# Nanobody recognition of 2-amino-4-hydroxy-6-hydroxymethyldihydropteridine diphosphokinase

The target was 2-amino-4-hydroxy-6-hydroxymethyldihydropteridine diphosphokinase from Thiofilum.

Target sequence: MDENVERHLVYIGLGSNLGDSVTILRSALATLRSHSAIDTLRVSRLYRSKPIGPQNQPDYWNAVASFYTTLTPEVVLALLLAIEKQQGRERESSVRWGARTLDLDILLYEQCIMSTATLTIPHPYLTARAFVVYPLLDLDPKLVLPTGEALTNYLPSLQEQASTLEISAFTL

Starting nanobody, numbered sequentially along the chain: EVKLVESGGGLVQPGGSLRLSCAASGSVFSLKYMGWYRQTPGKQRDLVADILITGDADYGDSVKGRFTISRDNTKNTVYLQMNSLKPEDTAVYYCYGRYGRFGDYWGQGTQVTVSS

Modelled complex:
Amino acid sequence: MDENVERHLVYIGLGSNLGDSVTILRSALATLRSHSAIDTLRVSRLYRSKPIGPQNQPDYWNAVASFYTTLTPEVVLALLLAIEKQQGRERESSVRWGARTLDLDILLYEQCIMSTATLTIPHPYLTARAFVVYPLLDLDPKLVLPTGEALTNYLPSLQEQASTLEISAFTL
Amino acid sequence: EVKLVESGGGLVQPGGSLRLSCAASGSVFSLKYMGWYRQTPGKQRDLVADILITGDADYGDSVKGRFTISRDNTKNTVYLQMNSLKPEDTAVYYCYGRYGRFGDYWGQGTQVTVSS
Repeated sequence: MDENVERHLVYIGLGSNLGDSVTILRSALATLRSHSAIDTLRVSRLYRSKPIGPQNQPDYWNAVASFYTTLTPEVVLALLLAIEKQQGRERESSVRWGARTLDLDILLYEQCIMSTATLTIPHPYLTARAFVVYPLLDLDPKLVLPTGEALTNYLPSLQEQASTLEISAFTL
Repeated sequence: EVKLVESGGGLVQPGGSLRLSCAASGSVFSLKYMGWYRQTPGKQRDLVADILITGDADYGDSVKGRFTISRDNTKNTVYLQMNSLKPEDTAVYYCYGRYGRFGDYWGQGTQVTVSS
């Protein structure tokens, strides 16, 4: 049986605002890089943003990664959730507002548009957050959404958010 | 705007059962993470149980074997079946939901009282 297995380009968001966030993000990326189903992982610059909401929350550290995979969107979701769980959370401590160790989110999966019980692709907040759009443009400055619209079309609406977004000196 | 609305709390005798439910309204997509936390006066909120969008569940040590969490992603609703209730389970139970880095949501809380 001769089967051609296509590789799919996937973009994911990575974020952390609890613990040693740079180390947490580097560990998540290392896990992805070493995974047998993930090929050609690229990572954006690392960004730091001010929290939205309560003023006492730590800053968020944000990046985007891209990779090729033969995995379906649902299996990619399961993989990302397993990595989040492996990084853990404070199992012996109370939940604090805004405190999180690691978030991994599917942003794009090829030109796929889907909405199921477990997945919405493109990510519903993709074009509404500077901390998503700017790192995506690091990886592809000419990125075109599945709608046919250039991602750069959203930059004017994000100027205020962008003013609080800092590029980190740390490399992922 | 996403809002979480709890129901099912109340007064029950030791050894009894309650079922809590929590619906997320105002969202057209499933929350990645839903769960229940509880709080007694003067203490921080403690994890009771949580459940990922995939159905994977995790429990606090004091409730393992007695409580079961489940969810219906099409209704964006989480449930907590509480069996073999003890006086130390008395607390305000808060529904919690999370959509990655884009939002945390808390319910107003529902009182559970286990008393003879």

All structures and binding effects described here, however plausible, were computed rather than measured.

## 1. D58Q

With D58Q in CDR2, the nanobody was expected to bind about as well as before. The aspartate had formed a salt bridge with target R89, whereas glutamine only brushed R89 and R100. That charge pair appeared dispensable, and the starting sequence remained the working design.

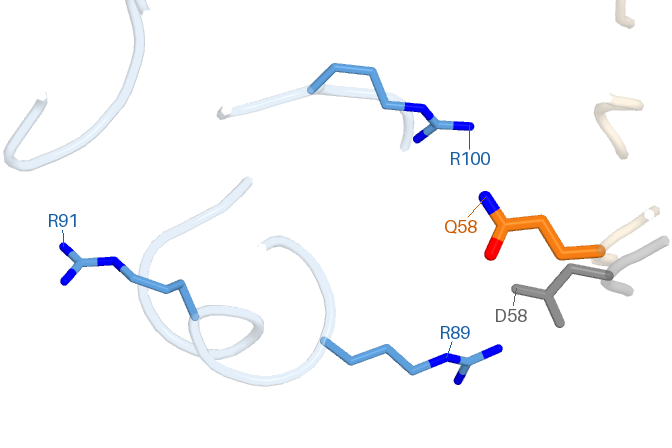
D58Q, with the old side chain in gray, the new one in orange, and target R89, R91 and R100 in blue. These views use one predicted model apiece and draw its polar contacts as dashes; only those that persist from model to model count as bonds in the text.

## 2. F102S

The CDR3 substitution F102S was expected to give a weaker binder and was dropped. Phenylalanine had nestled among target H123, Y125, R129, F131 and V132, of which serine reached only Y125. A small polar side chain probably left this largely aromatic and aliphatic pocket unfilled.

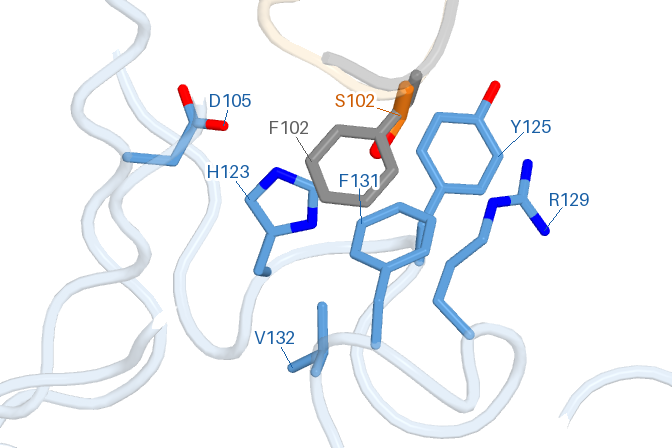
F102S amid target H123, Y125, R129, F131 and V132.

## 3. D104L

Predicted binding was essentially unchanged by D104L in CDR3, which was not kept. A salt bridge to target R100 gave way to glancing contact with P54, Q57 and W97, while binder R101 gained a backbone hydrogen bond to target D103. The lost bridge was apparently either minor or compensated.

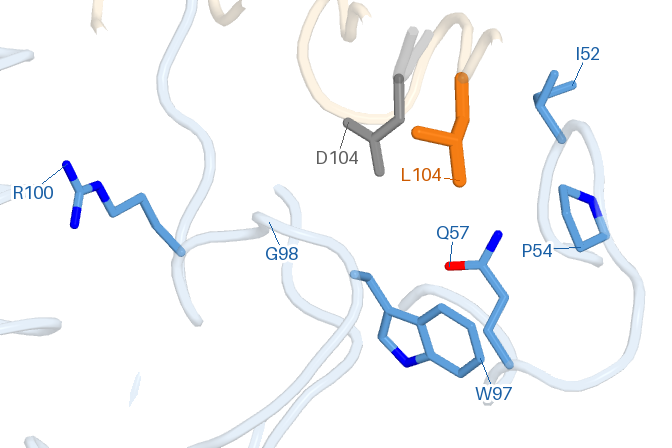
D104L near target P54, Q57, W97 and R100.

## 4. D104F

D104F, at the same position, was expected to make neither a stronger nor a weaker binder. The ring lay against target G53 and P54, replacing the bridge to R100. Binder K32 and R101 gained salt bridges to target D103, but K32 lost contact with target L81, as did binder F102 with target R129. Hydrophobic bulk here seemed to offer no net benefit, and aspartate stayed.

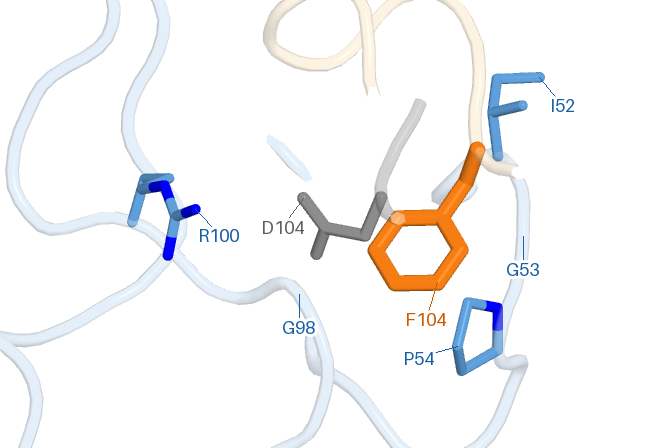
D104F beside target G53, P54 and R100.

## 5. S30G and G100F

Pairing S30G in CDR1 with G100F in CDR3 left expected binding about level, and neither was adopted. Glycine gave up the serine's hydrogen bond to the backbone of target A117, while the new phenylalanine rested against target R100 and D103. Target D103 also exchanged its salt bridge with binder R98 for bridges with K32 and R101. Gains and losses may have cancelled.

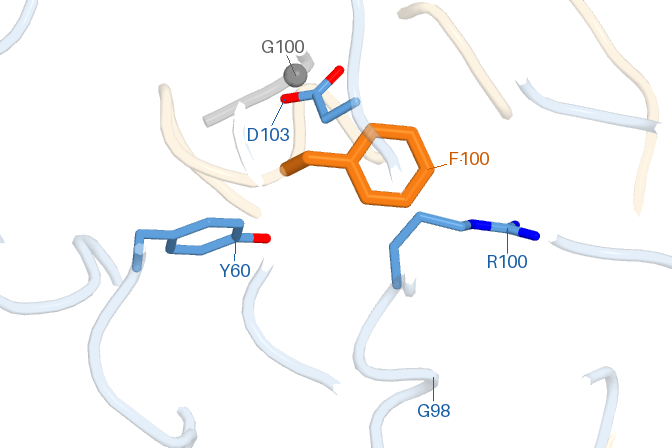
G100F near target R100 and D103, with the old binder laid onto the new pose.

## 6. T54I and R101I

The variant carrying T54I in CDR2 and R101I in CDR3 was expected to be a stronger binder and became the working design. I54 kept the threonine's contact with target L81 and added L77, a natural match between aliphatic side chains.

Binder R101 had touched target Y60, D103 and F131 and hydrogen-bonded to N62. Isoleucine gave up Y60 and N62 but reached G13, L14 and D105, with a backbone hydrogen bond to the last. Binder K32 also gained a salt bridge to target D103. Better nonpolar fit may explain the gain, though neither substitution was tested alone.

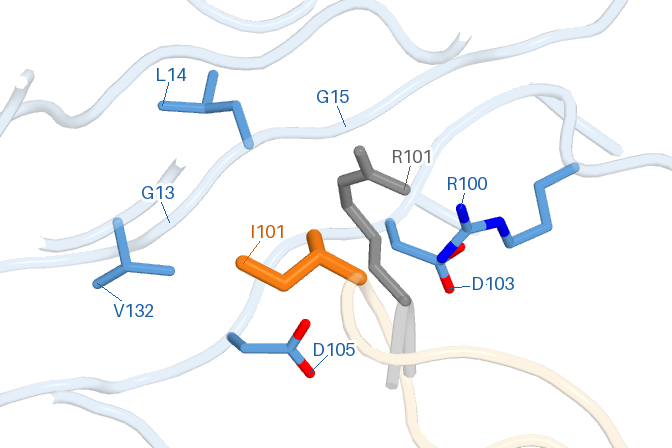
R101I among target G13, L14, D103 and D105.

## 7. D50S and G103N

A weaker binder was expected from D50S in CDR2 together with G103N in CDR3, so both were discarded. D50 had no persistent target contact at this stage, nor did serine. N103 gained a hydrogen bond to target R129, but framework residues R45 and W106 lost their hold on target W97. Those indirect losses may have mattered, since the local contacts did not explain the decline.

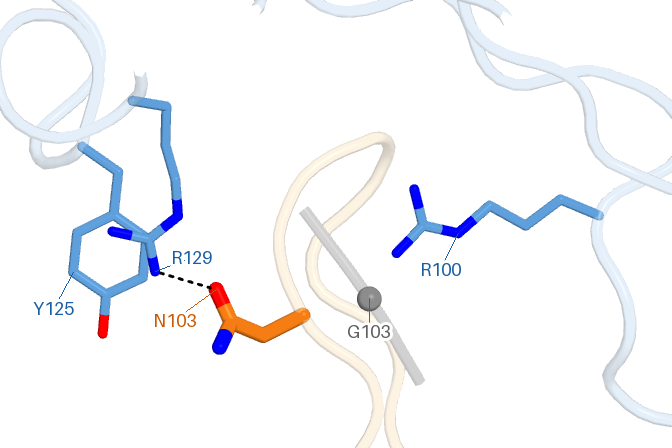
G103N near target R100, Y125 and R129.

## 8. S30R and F102Y

S30R in CDR1 and F102Y in CDR3 yielded a binder of similar predicted strength and were not retained. Arginine touched target A117 without the serine's hydrogen bond. Tyrosine held most of the phenylalanine's pocket, losing target L107 and F131 but adding L126. The pocket seemed to accept another aromatic ring, although the paired substitution and a shift in the binding pose complicated that reading.

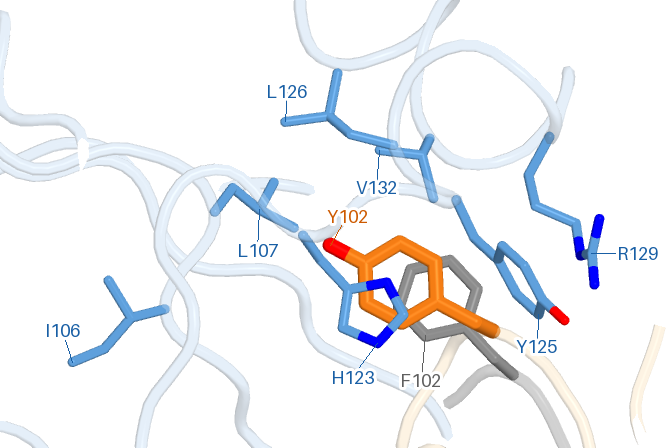
F102Y amid target L107, H123, Y125, L126, R129 and V132.

## 9. F102V

With F102V, the design was expected to be a weaker binder, and phenylalanine stayed. Like serine earlier, valine reached only target Y125, and neighbouring binder I101 lost contact with target F131. Hydrophobicity alone appeared insufficient: the pocket probably needed the reach and broad face of a ring.

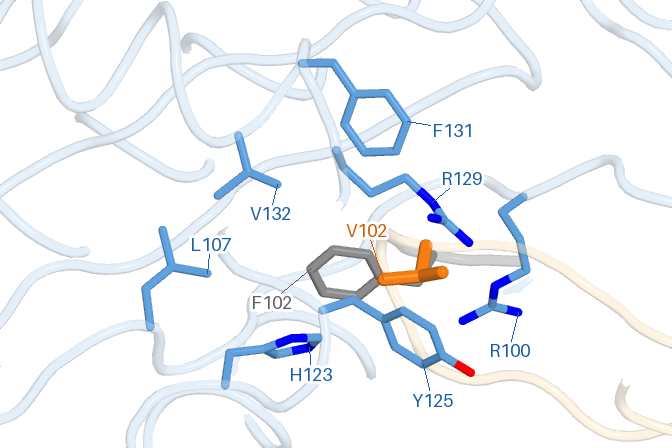
F102V with target L107, H123, Y125, F131 and V132.

## 10. R98K

The CDR3 substitution R98K made no appreciable difference to expected binding and was set aside. Lysine preserved the salt bridge to target D103 but lost contact with target R100, while framework contacts around target R96 and W97 rearranged. Either positive side chain seemed an adequate partner for the aspartate.

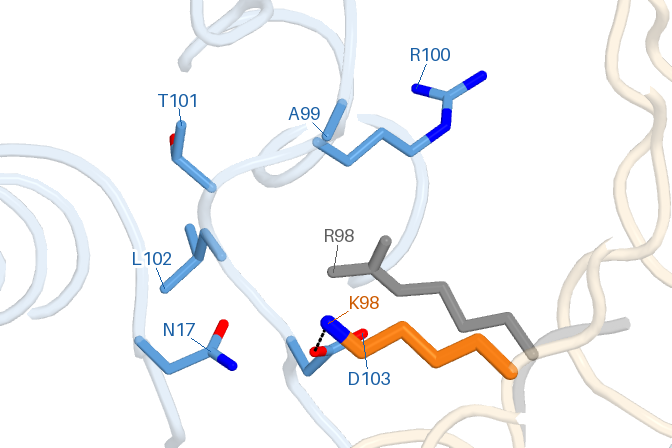
R98K beside target R100 and D103.

## 11. I53V and Y99D

Together, I53V in CDR2 and Y99D in CDR3 were expected to make a stronger binder, and both entered the working design. Valine touched target T118 just as isoleucine had. At binder position 99, ring contact with target Y125 was replaced by a hydrogen bond to H123, and binder F102 exchanged target F131 for L126. A carboxylate suits a histidine donor and may have helped, but this step did not separate the substitutions.

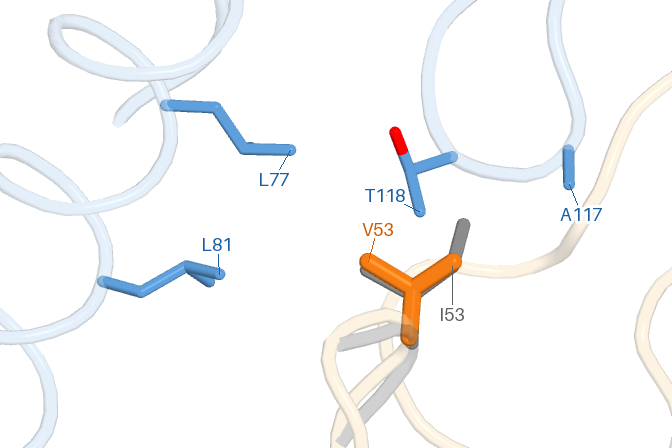
I53V near target L77, L81, A117 and T118.

## 12. F29Q

Expected binding held steady with F29Q in CDR1, which was not carried forward. Phenylalanine had leaned on target P124 and Y125; glutamine met T120 and P124 and hydrogen-bonded to H123. Binder V28 picked up contact with target P124 and Y125, perhaps standing in for the missing ring.

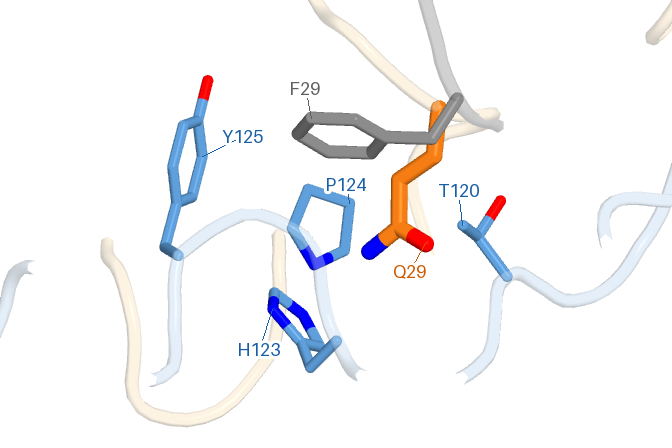
F29Q beside target T120, H123, P124 and Y125.

## 13. R98K and D99L

The CDR3 pair R98K and D99L was expected to give a comparable binder, leaving the working design unchanged. Lysine again bridged to target D103. Leucine traded the hydrogen bond with target H123 for contact with Y125, and the framework gained contacts with target R89, R96 and W97. The hydrogen bond thus appeared replaceable, at least in this combination.

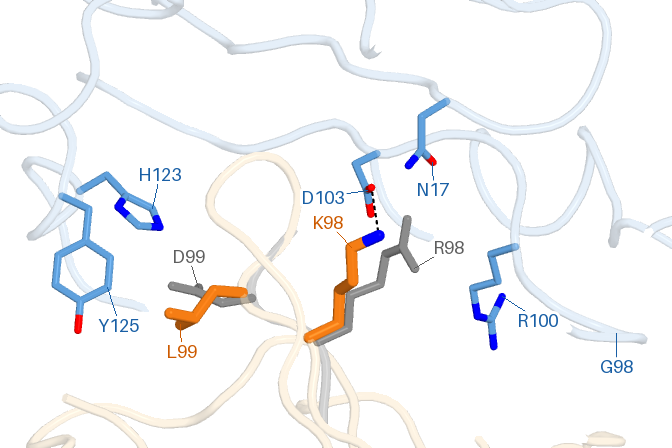
R98K and D99L near target R100, D103, H123 and Y125.

## 14. I101A and Y105F

Combining I101A and Y105F in CDR3 produced what was expected to be a weaker binder, and neither was kept. Alanine retained the backbone hydrogen bond to target D105 but lost the packing against G13, L14, D103, D105 and F131. Binder Y105 had only grazed target Y125, and phenylalanine made no lasting contact. Lost bulk at position 101 was the likelier cause, though it was not isolated.

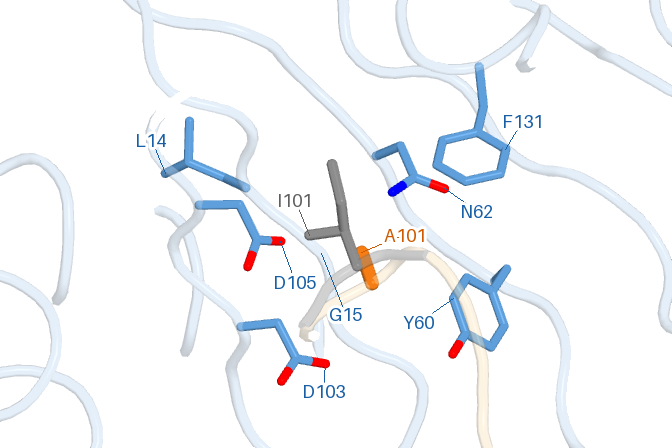
I101A among target L14, D103, D105 and F131.

## 15. Y33L

Y33L in CDR1 left predicted strength much the same and was not adopted. Tyrosine had hydrogen-bonded to target E84 and lain against R100, whereas leucine found no consistent partner. The contacts did not explain why this loss was tolerated.

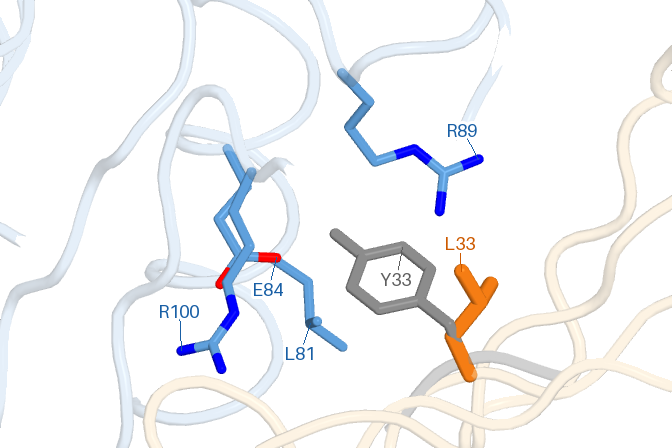
Y33L near target L81, E84 and R100.

## 16. L52S

The nanobody bearing L52S in CDR2 was expected to be a stronger binder and became the working design. Serine, like leucine, touched target L81. The gains lay elsewhere: binder Y33 reached target L81, binder I54 reached target A78, and framework L47 formed a backbone-to-backbone hydrogen bond with target W97. The smaller side chain may have let the surrounding surfaces settle closer together.

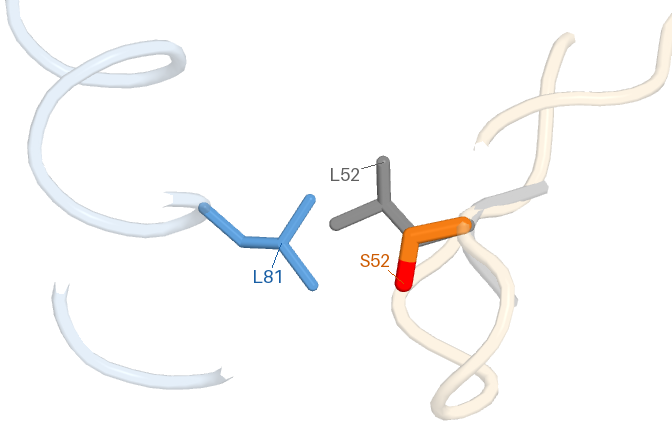
L52S beside target L81.

## The resulting design

The best design overall carried L52S, I53V, T54I, Y99D and R101I. It was expected to be a far stronger binder than the starting nanobody, and its interface was modelled with confidence.

Final sequence: EVKLVESGGGLVQPGGSLRLSCAASGSVFSLKYMGWYRQTPGKQRDLVADISVIGDADYGDSVKGRFTISRDNTKNTVYLQMNSLKPEDTAVYYCYGRDGIFGDYWGQGTQVTVSS

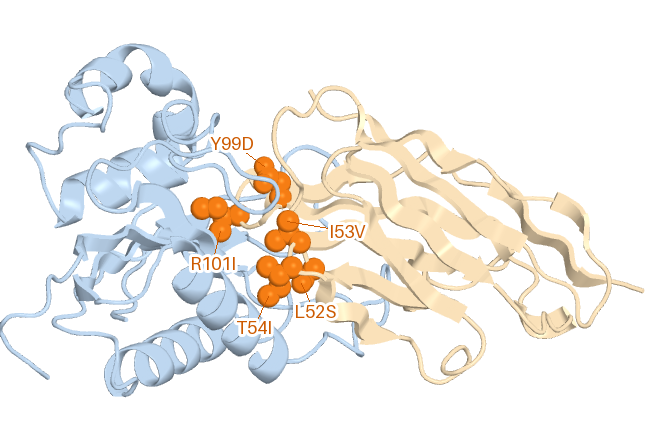
The whole final complex, with the target in pale blue, the binder in pale orange and the side chains that differ from the start as orange spheres.

## What the target wanted from a binder

The predictions favored nonpolar anchors in CDR3. Binder position 102 gave the clearest evidence, calling for an aromatic ring among target H123, Y125, R129 and V132. At position 101, paired substitutions pointed to isoleucine over arginine or alanine, filling the space beside target G13, L14 and F131.

In CDR2, the favored arrangement was a small serine at 52 with an aliphatic residue at 54, facing target L77, A78 and L81 on a helix. Binder V53 and D99 were favored as a pair, although leucine at 99 was tolerated alongside R98K.

Positive residues met the target's acidic groups. Binder K32, never varied, bridged to target E84, D103 and D105, and either arginine or lysine served at binder position 98. Framework R45 and L47, also unvaried, made backbone hydrogen bonds with the target loop around W97. Binder positions 29, 33, 58 and 104 tolerated the substitutions tried without benefiting from them.

The predictions argued against small side chains at 102, whether polar or hydrophobic, and against the pairs I101A with Y105F and D50S with G103N. Overall, they favored keeping the pockets around CDR3 filled while avoiding excess bulk at position 52.